Q: How does a small helical protein grip a surface made mostly of beta strands, where small and greasy side chains lie among charged ones? That is the problem posed by this site on a bacteriophage protein from Hyphomicrobium.

Target: MAIYATSQSLPGGKTKGPGASTQEVVIPFIVAVSTAMIDNANDEVGLAWVPKGFMPTGIVFNTTDMDSSTGLLWDVGDDGDEDRLIAAFSGQAAGTSQTLRDVGLLYKYTARTLIKAYVNTAATTGVAGTLKGVLKGIVDEDYDTTPLVAA

Starting minibinder: SMREFLLESEEGREIVELLRRILSEEEFEEIMRILETAKSDSELNIKVQEIFGERFSAKENAIILAMVWELFRLSGKSSDPMPEELRRLFEEFR

Folding the sequences together gives this model.
């Protein structure tokens, strides 16, 4: 049975971990979406800027019903990985996702980055609407996630 | 010019004047350039958001985008009406 300890619980550990001293930031967004913004796969809608060192801990992503037929799917991420935060969330009915993808959790942005919604699948019968929600995370360039394991 | 066209209506003048009070001269001139050159609503959205620094709250960003979108619509480059939620935010901003 292995015993794991944080850097703060071991002799010689850090006095305070960077994450413990860093307040969680909440970055809200509200963005209008026209029908022209959902007619083609790979169309982009900017949501909000995250600062350098931002590490996501949560997301709330709400969409209005933007496809009166079927088709529209949203990805949420960035130019490096378009679905890093949310993959293939339906825009075919009003709804909210609160599930951050595991690959996005604590992913550290190395530069100021615009988080975007990407059209994964175009709307069949587009209806203008709104994307809104929040991006939650910590901002910490010194956060050490390497576990300390006694030799 | 786009600027001259937008100043011909009362609504255009009001929005341009609001933007000049909120934005730096550099930001405002870039917005005018984007309004002239953007070829789609998506391009407008992305390029306008690239100007936003950390000086604006998310509500302020949404309102600025709504104002710029309305100018884009007034110029004939977009036909979709502004969604009601954002129209309401814009009207409350005054």
């Amino acid at each position: 049975m292995a015993i794991y300890a944080t850097s703060q619980s071991l002799p010689g550990g850090k006095t305070k971990g960077p994450g413990a001293s860093t307040q969680e930031v909440v970055i809200p967004f509200i963005v209008a979406v026209s029908t022209a913004m959902i007619d083609n796969a790979n169309d982009e809608v900017g949501l909000a800027w995250v600062p350098k060192g931002f590490m996501p801990t949560g997301i709330v992503f709400n969409t209005t019903d933007m496809d009166s037929s079927t088709g529209l799917l949203w990805d949420v991420g960035d130019d490096g990985d378009e679905d890093r935060l949310i993959a293939a969330f339906s825009g075919q009915a009003a709804g909210t996702s609160q599930t951050l993808r595991d690959v996005g959790l604590l992913y550290k942005y190395t530069a100021r980055t615009l988080i975007k919604a990407y059209v994964n699948t175009a709307a069949t019968t587009g209806v203008a609407g709104t994307l809104k929600g929040v991006l939650k995370g910590i901002v910490d360039e010194d956060y050490d996630t390497t576990p300390l394991v006694a030799a | 010019s786009m600027r001259e066209f937008l100043l011909e209506s009362e609504e255009g003048r009001e929005i341009v004047e609001l933007l000049r009070r909120i934005l730096s001269e550099e930001e405002f001139e870039e917005i005018m350039r984007i309004l002239e050159t953007a070829k789609s609503d998506s391009e407008l959205n992305i390029k306008v958001q690239e100007i936003f620094g950390e000086r604006f709250s998310a509500k302020e960003n949404a309102i600025i985008l709504a104002m710029v979108w309305e100018l884009f619509r007034l110029s004939g480059k977009s036909s979709d009406p502004m969604p009601e939620e954002l129209r309401r935010l814009f009207e409350e901003f005054r």

A: The starting design meets it with its fourth, fifth and sixth helices and a loop. Each mutant is built on the current lead and compared with it. All structures and effects on binding here come from computation, not experiment.

Q: Take binder Leu65 to Gln. Is it predicted to damage binding?

A: It isn't; predicted binding improves. Leu65, in the fifth helix, makes no lasting contact, whereas glutamine hydrogen-bonds to the backbone of target Ile30 and Ala32. Its amide probably satisfies polar groups along the strand that leucine cannot. This mutant becomes the current lead.

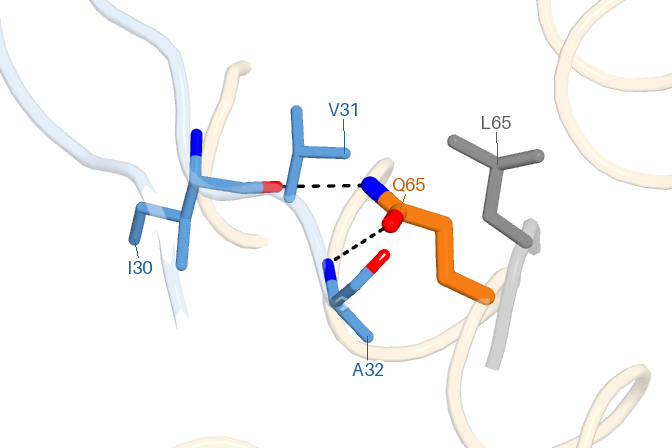
Binder Leu65 to Gln beside target Ile30, Val31 and Ala32, with the old side chain gray, the new one orange and the target's residues blue. Dashes in these pictures mark polar contacts in a single prediction; a bond that most other predictions lack is treated as absent in the text.

Q: Should Asn45 to Asp improve binding, or is it a liability?

A: It's a severe predicted liability. Asn45, in the fourth helix, rests against target Met37 and hydrogen-bonds to the backbone of Gly46. With aspartate, no reliable binding arrangement emerges. The shape is nearly the same, so losing a hydrogen-bond donor or burying a charge is the likely cause. Asn45 stays.

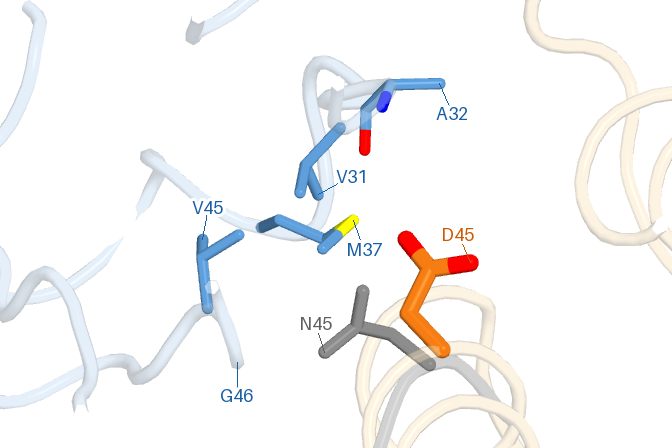
Binder Asn45 to Asp, overlaid on the lead's pose, near target Met37, Val45 and Gly46.

Q: How does Ile46 to Thr fare against the current lead?

A: It fares worse in the prediction. Ile46, also in the fourth helix, lies against target Lys116, while threonine only grazes Glu44, Leu114 and Lys116. The smaller, more polar side chain presumably covers less of the lysine's hydrocarbon stem. Isoleucine is kept.

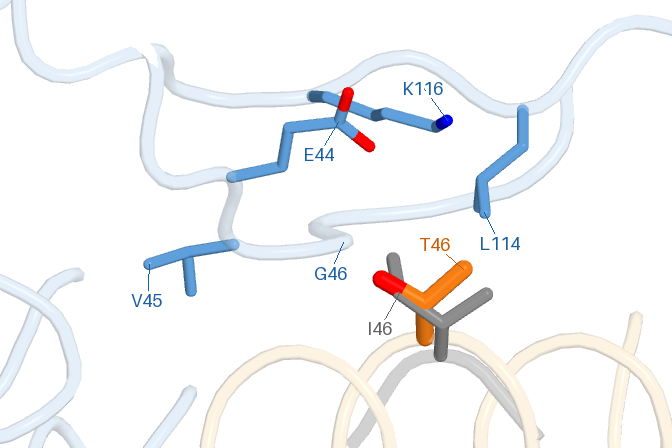
Binder Ile46 to Thr near target Glu44, Leu114 and Lys116.

Q: With Asp41 to Pro, is modelled binding tightened or loosened?

A: Tightened, by the look of it. Asp41 hydrogen-bonds to target Ser34 and touches Ala36 and Met37. Proline gives up that bond but still sits against Ala36 and Met37, nonpolar helix residues that may prefer its ring to a charge. Proline also tends to suit the start of a helix, where this one lies. Elsewhere, binder Glu54 reaches target Trp49, while binder Gln49 loses its bond to target Gly46. Pro41 joins the lead.

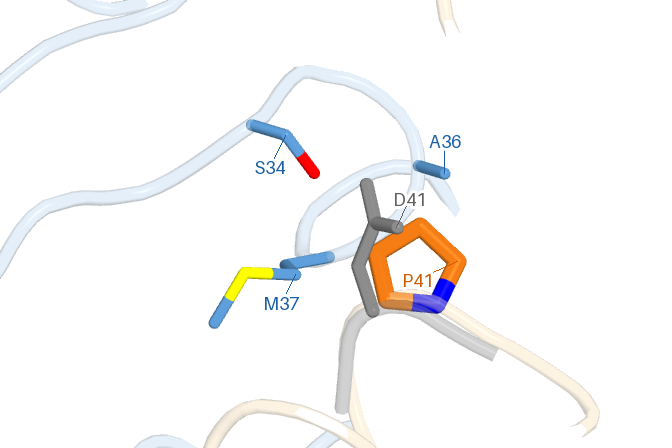
Binder Asp41 to Pro beside target Ser34, Ala36 and Met37.

Q: Quick check on Glu50 to Lys: predicted gain, loss or wash?

A: Loss. From the fourth helix, either side chain leans on target Trp49, and binder Gln49 even regains its bond to target Gly46, so the contacts don't explain it. A positive charge may be unwelcome on a face that carries target Arg112. Glu50 remains.

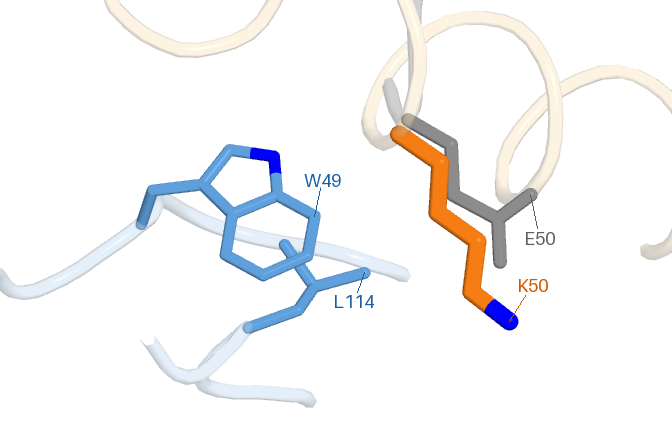
Binder Glu50 to Lys near target Trp49 and Leu114.

Q: Is the binder expected to be worse after Ser42 to Asp, Ala58 to Ser and Ala62 to Phe together?

A: Yes, it is predicted to bind far worse. In the lead, Ser42 brushes target Asp43 and Glu44, while the fifth helix sets Ala58 against target Pro28 and Phe29, and Ala62 against Ile30. The mutant has no dependable placement. Aspartate might repel the acids, or phenylalanine might crowd the strand, but no single substitution can be blamed. None is kept.

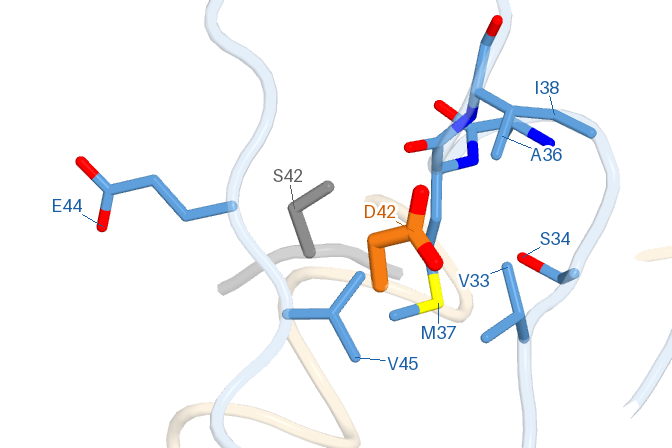
Binder Ser42 to Asp, overlaid on the lead's pose, near target Ala36, Met37 and Glu44.

Q: Does Ala58 to Val damage binding?

A: It doesn't; predicted binding is stable. Valine keeps alanine's contacts with target Pro28 and Phe29 and also reaches Ile30. This nonpolar patch seems to accept a little more bulk without rewarding it, so the lead retains alanine.

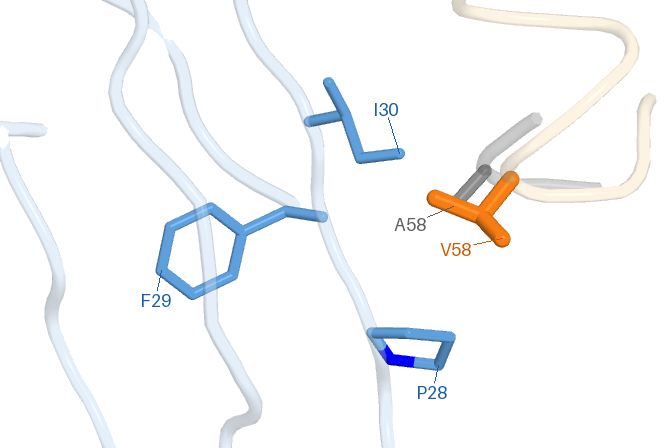
Binder Ala58 to Val beside target Pro28, Phe29 and Ile30.

Q: Is Glu4 to Asp an improvement or a liability?

A: Neither; it's predicted to be neutral. Neither acid engages the target from this spot in the first helix, and the charge is conserved. The lead is unchanged.

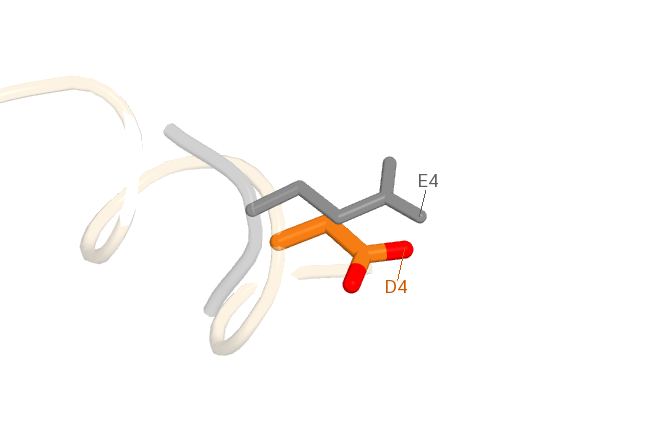
Binder Glu4 to Asp, with no target residue close enough to draw.

Q: How does Asn45 to Tyr compare with the current lead?

A: Far worse, by prediction. Asparagine fits against target Met37 and Val45 while bonding to the Gly46 backbone, and with tyrosine the complex cannot be modelled with confidence. The ring is probably too large. Taken with the aspartate mutant, this suggests that both size and amide chemistry matter, and Asn45 stays.

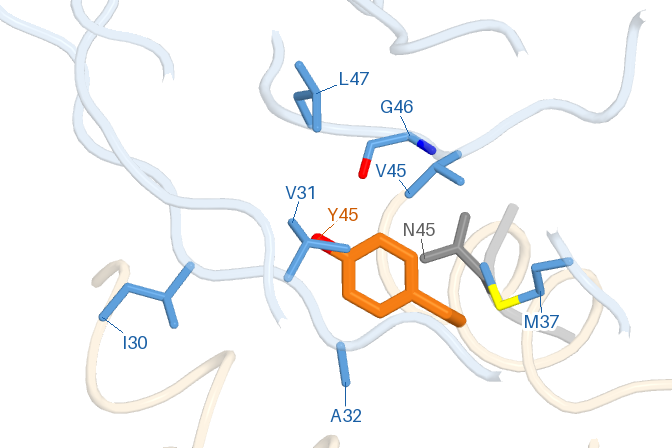
Binder Asn45 to Tyr, overlaid on the lead's pose, near target Val31, Met37, Val45 and Gly46.

Q: Does Leu86 to His tighten or loosen binding?

A: It looks tighter in the model. Leu86, in the sixth helix, touches only target Ala32. Histidine spreads across Ile30, Val31, Ala32 and Thr130, hydrogen-bonding to Thr130 and the Ala32 backbone. A flat ring with polar nitrogens seems suited to strands offering both greasy surface and bonding partners. Binder Gln49 also gains bonds to the backbone of target Gly46 and Leu47. His86 is carried forward.

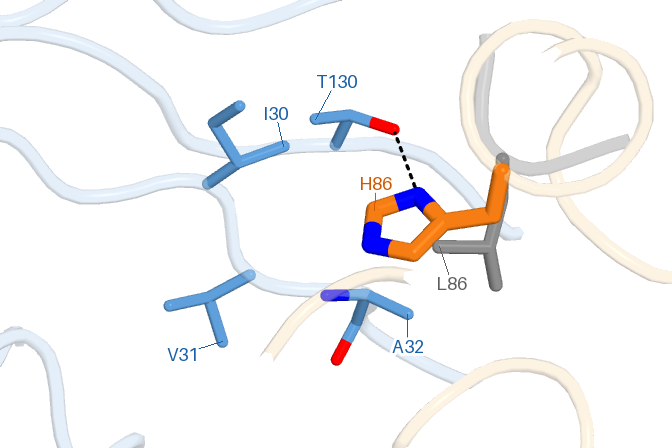
Binder Leu86 to His beside target Ile30, Val31, Ala32 and Thr130.

Q: Asn45 to Ala, Ile46 to Leu and Ala58 to Arg, all at once: gain, loss or wash?

A: A large predicted loss. The lead's contacts at these positions, with target Met37, Val45, Gly46, Lys116, Pro28 and Phe29, give way to an uncertain pose. Removing the Asn45 amide is a plausible cause, given the earlier mutants, but so is putting a long, charged arginine on a nonpolar patch. All three are dropped.

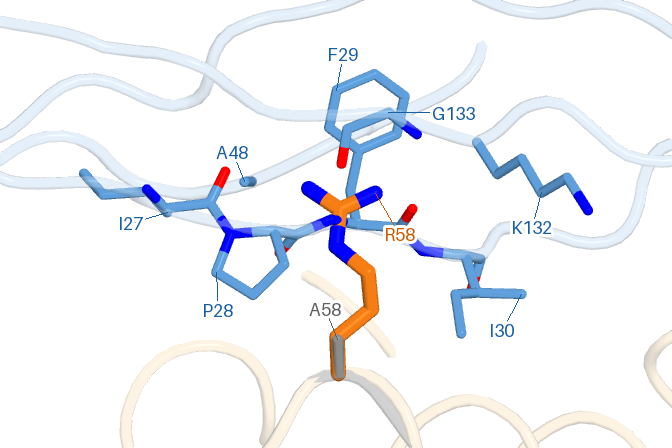
Binder Ala58 to Arg, overlaid on the lead's pose, near target Pro28, Phe29, Ile30 and Lys132.

Q: After Pro41 to Leu, Glu50 to Leu and Ala58 to Leu, is this a worse binder than the current lead?

A: Yes, far worse in the prediction. Each leucine finds a partner on the target: Leu41 meets Ser34 and Met37, Leu50 meets Trp49, and Leu58 meets Pro28, Phe29 and Ile30. Yet binder Gln49 loses its bonds to target Gly46 and Leu47, and binder Ala62 leaves target Ile30. The added bulk may shift the helices, though which leucine matters is unresolved. The lead stands.

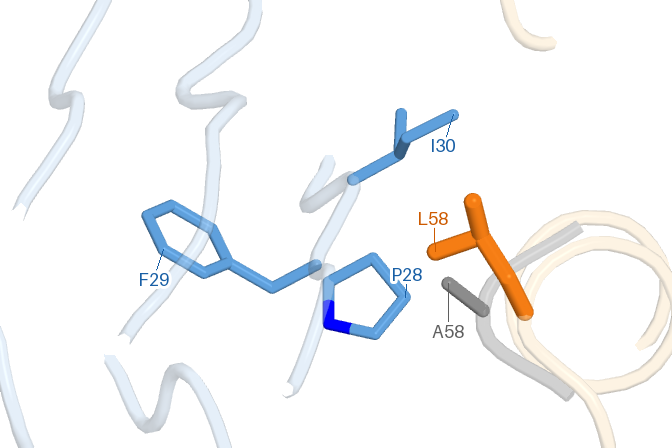
Binder Ala58 to Leu beside target Pro28, Phe29 and Ile30.

Q: Assess whether Glu54 to Tyr damages binding.

A: It does; predicted binding suffers. Glu54, in the fourth helix, lies against target Trp49 and forms a salt bridge with Arg112. Tyrosine still touches and hydrogen-bonds to Arg112, but the charge pairing and the Trp49 contact go, as does the bond from binder Gln49 to target Leu47. A neutral bond appears to be a poor replacement, so glutamate stays.

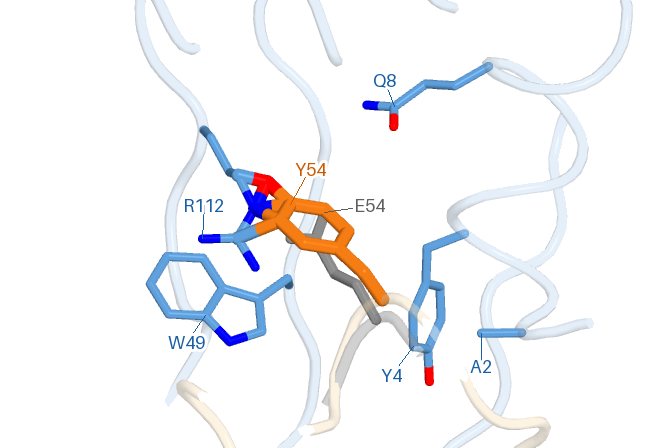
Binder Glu54 to Tyr near target Trp49 and Arg112.

Q: Would Glu11 to Arg help binding or hurt it?

A: Neither, according to the prediction. This second-helix position has no persistent target contact with either residue, which probably explains why reversing its charge matters so little. It is not adopted.

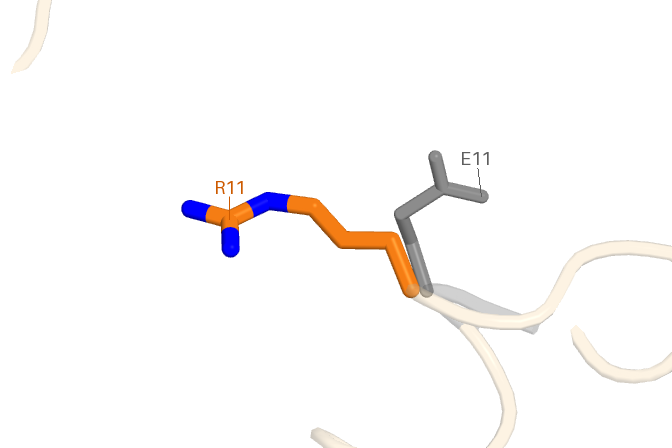
Binder Glu11 to Arg, with no target residue near enough to show.

Q: How does the Asp80 to His mutant fare?

A: Its predicted binding is far worse. From the binder's loop, Asp80 hydrogen-bonds to both the side chain and the backbone of target Thr35 and touches Ala128. Histidine leaves the binder without a convincing position. A compact carboxylate suits the exposed backbone NH groups at the start of a helix, and the bulkier ring probably cannot take over that role. Asp80 is retained.

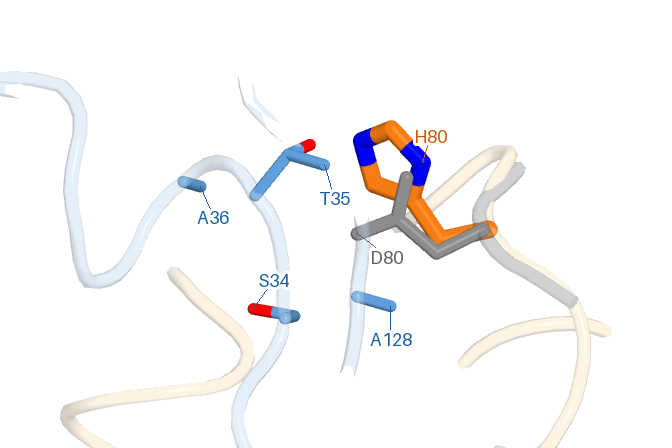
Binder Asp80 to His, overlaid on the lead's pose, near target Ser34, Thr35 and Ala128.

Q: With Gln49 to Leu, Glu50 to Phe and Trp69 to Gln, is binding tightened or loosened?

A: Greatly loosened, in the model. Leu49 keeps the main-chain bond to target Trp49 but cannot make glutamine's side-chain bonds to Gly46 and Leu47. Phe50 rests on target Trp49. In the fifth helix, Trp69 covers target Ala32, Val33, Ser34 and Ala128, whereas Gln69 merely skims Met37. Binder Asn45 and Ile46 lose packing too. Lost bonds and lost aromatic surface could both contribute, and the set is discarded.

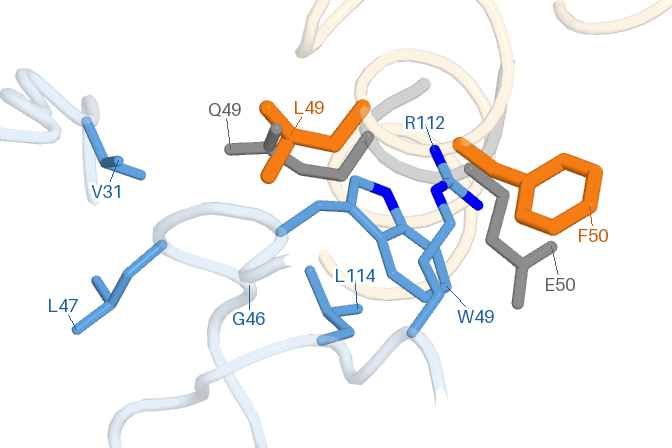
Binder Gln49 to Leu and Glu50 to Phe near target Gly46, Leu47, Trp49 and Leu114.

Q: And Glu54 to Lys: gain, loss or wash?

A: A heavy predicted loss. Lysine replaces the salt-bridge partner of target Arg112 with a like charge, and no trustworthy pose results. The order of acidic, then neutral, then basic side chains suggests that charge governs this position. Glu54 stays.

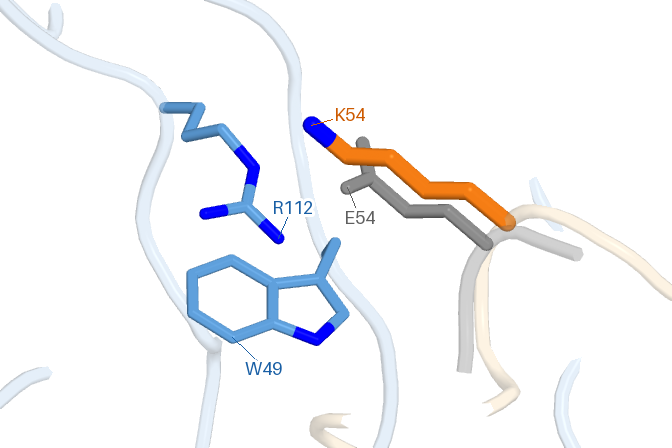
Binder Glu54 to Lys, overlaid on the lead's pose, near target Trp49 and Arg112.

Q: Is the binder worse after Ser42 to Ala, Val48 to Leu and Ser78 to Leu?

A: No, it is predicted to bind better. Like serine, Ala42 only grazes target Met37 and Glu44. Position 48, in the fourth helix, stays out of contact, and Leu78, in the loop, newly brushes target Ser34. Binder Pro41 gains contact with target Ser34, while binder Ile46 loses target Lys116. These small shifts don't explain the gain, and no one substitution can take the credit. All three are kept.

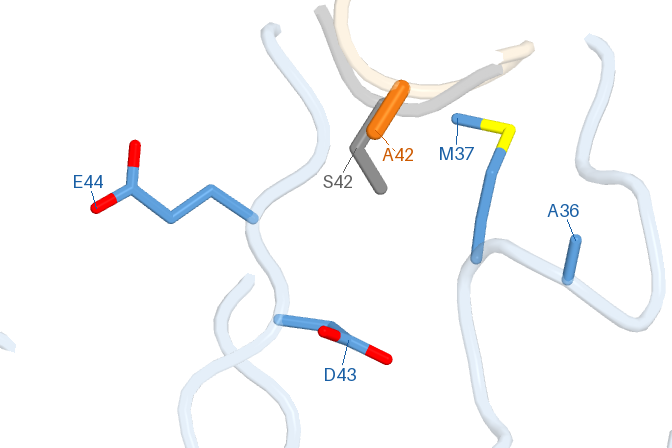
Binder Ser42 to Ala near target Ala36, Met37, Asp43 and Glu44.

Q: Which design comes out best overall?

A: That last mutant, which carries Pro41, Ala42, Leu48, Gln65, Leu78 and His86. It is predicted to bind far better than the start, with a confidently modelled interface.

Final minibinder: SMREFLLESEEGREIVELLRRILSEEEFEEIMRILETAKSPAELNIKLQEIFGERFSAKENAIIQAMVWELFRLSGKLSDPMPEEHRRLFEEFR

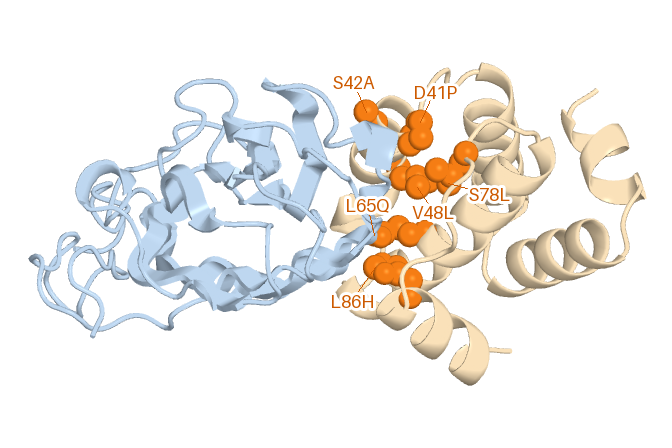
The whole final complex, with the target pale blue, the binder pale orange and side chains that differ from the start as orange spheres.

Q: So what does this target want from a binder?

A: The predictions favor polar side chains that reach its strand backbone: Asn45 and Gln49 toward target Gly46 and Leu47, and Gln65 and His86 toward the stretch from target Ile30 to Ala32. They favor acids at binder position 54, facing target Arg112, and at 80, facing Thr35. Binder Glu85 also pairs with target Lys132, though it is never varied.

Around these, the preferred packing comes from Pro41 against the target's short helix, isoleucine over threonine at 46, and alanine or valine at 58. Binder Ala62 and Trp69 also cover the strands, but they change only in combinations, so their individual worth is less certain.

The predictions argue against aspartate or tyrosine at binder position 45, lysine at 50 or 54, tyrosine at 54 and histidine at 80, and against adding greasy contacts at the expense of hydrogen bonds to the target's backbone.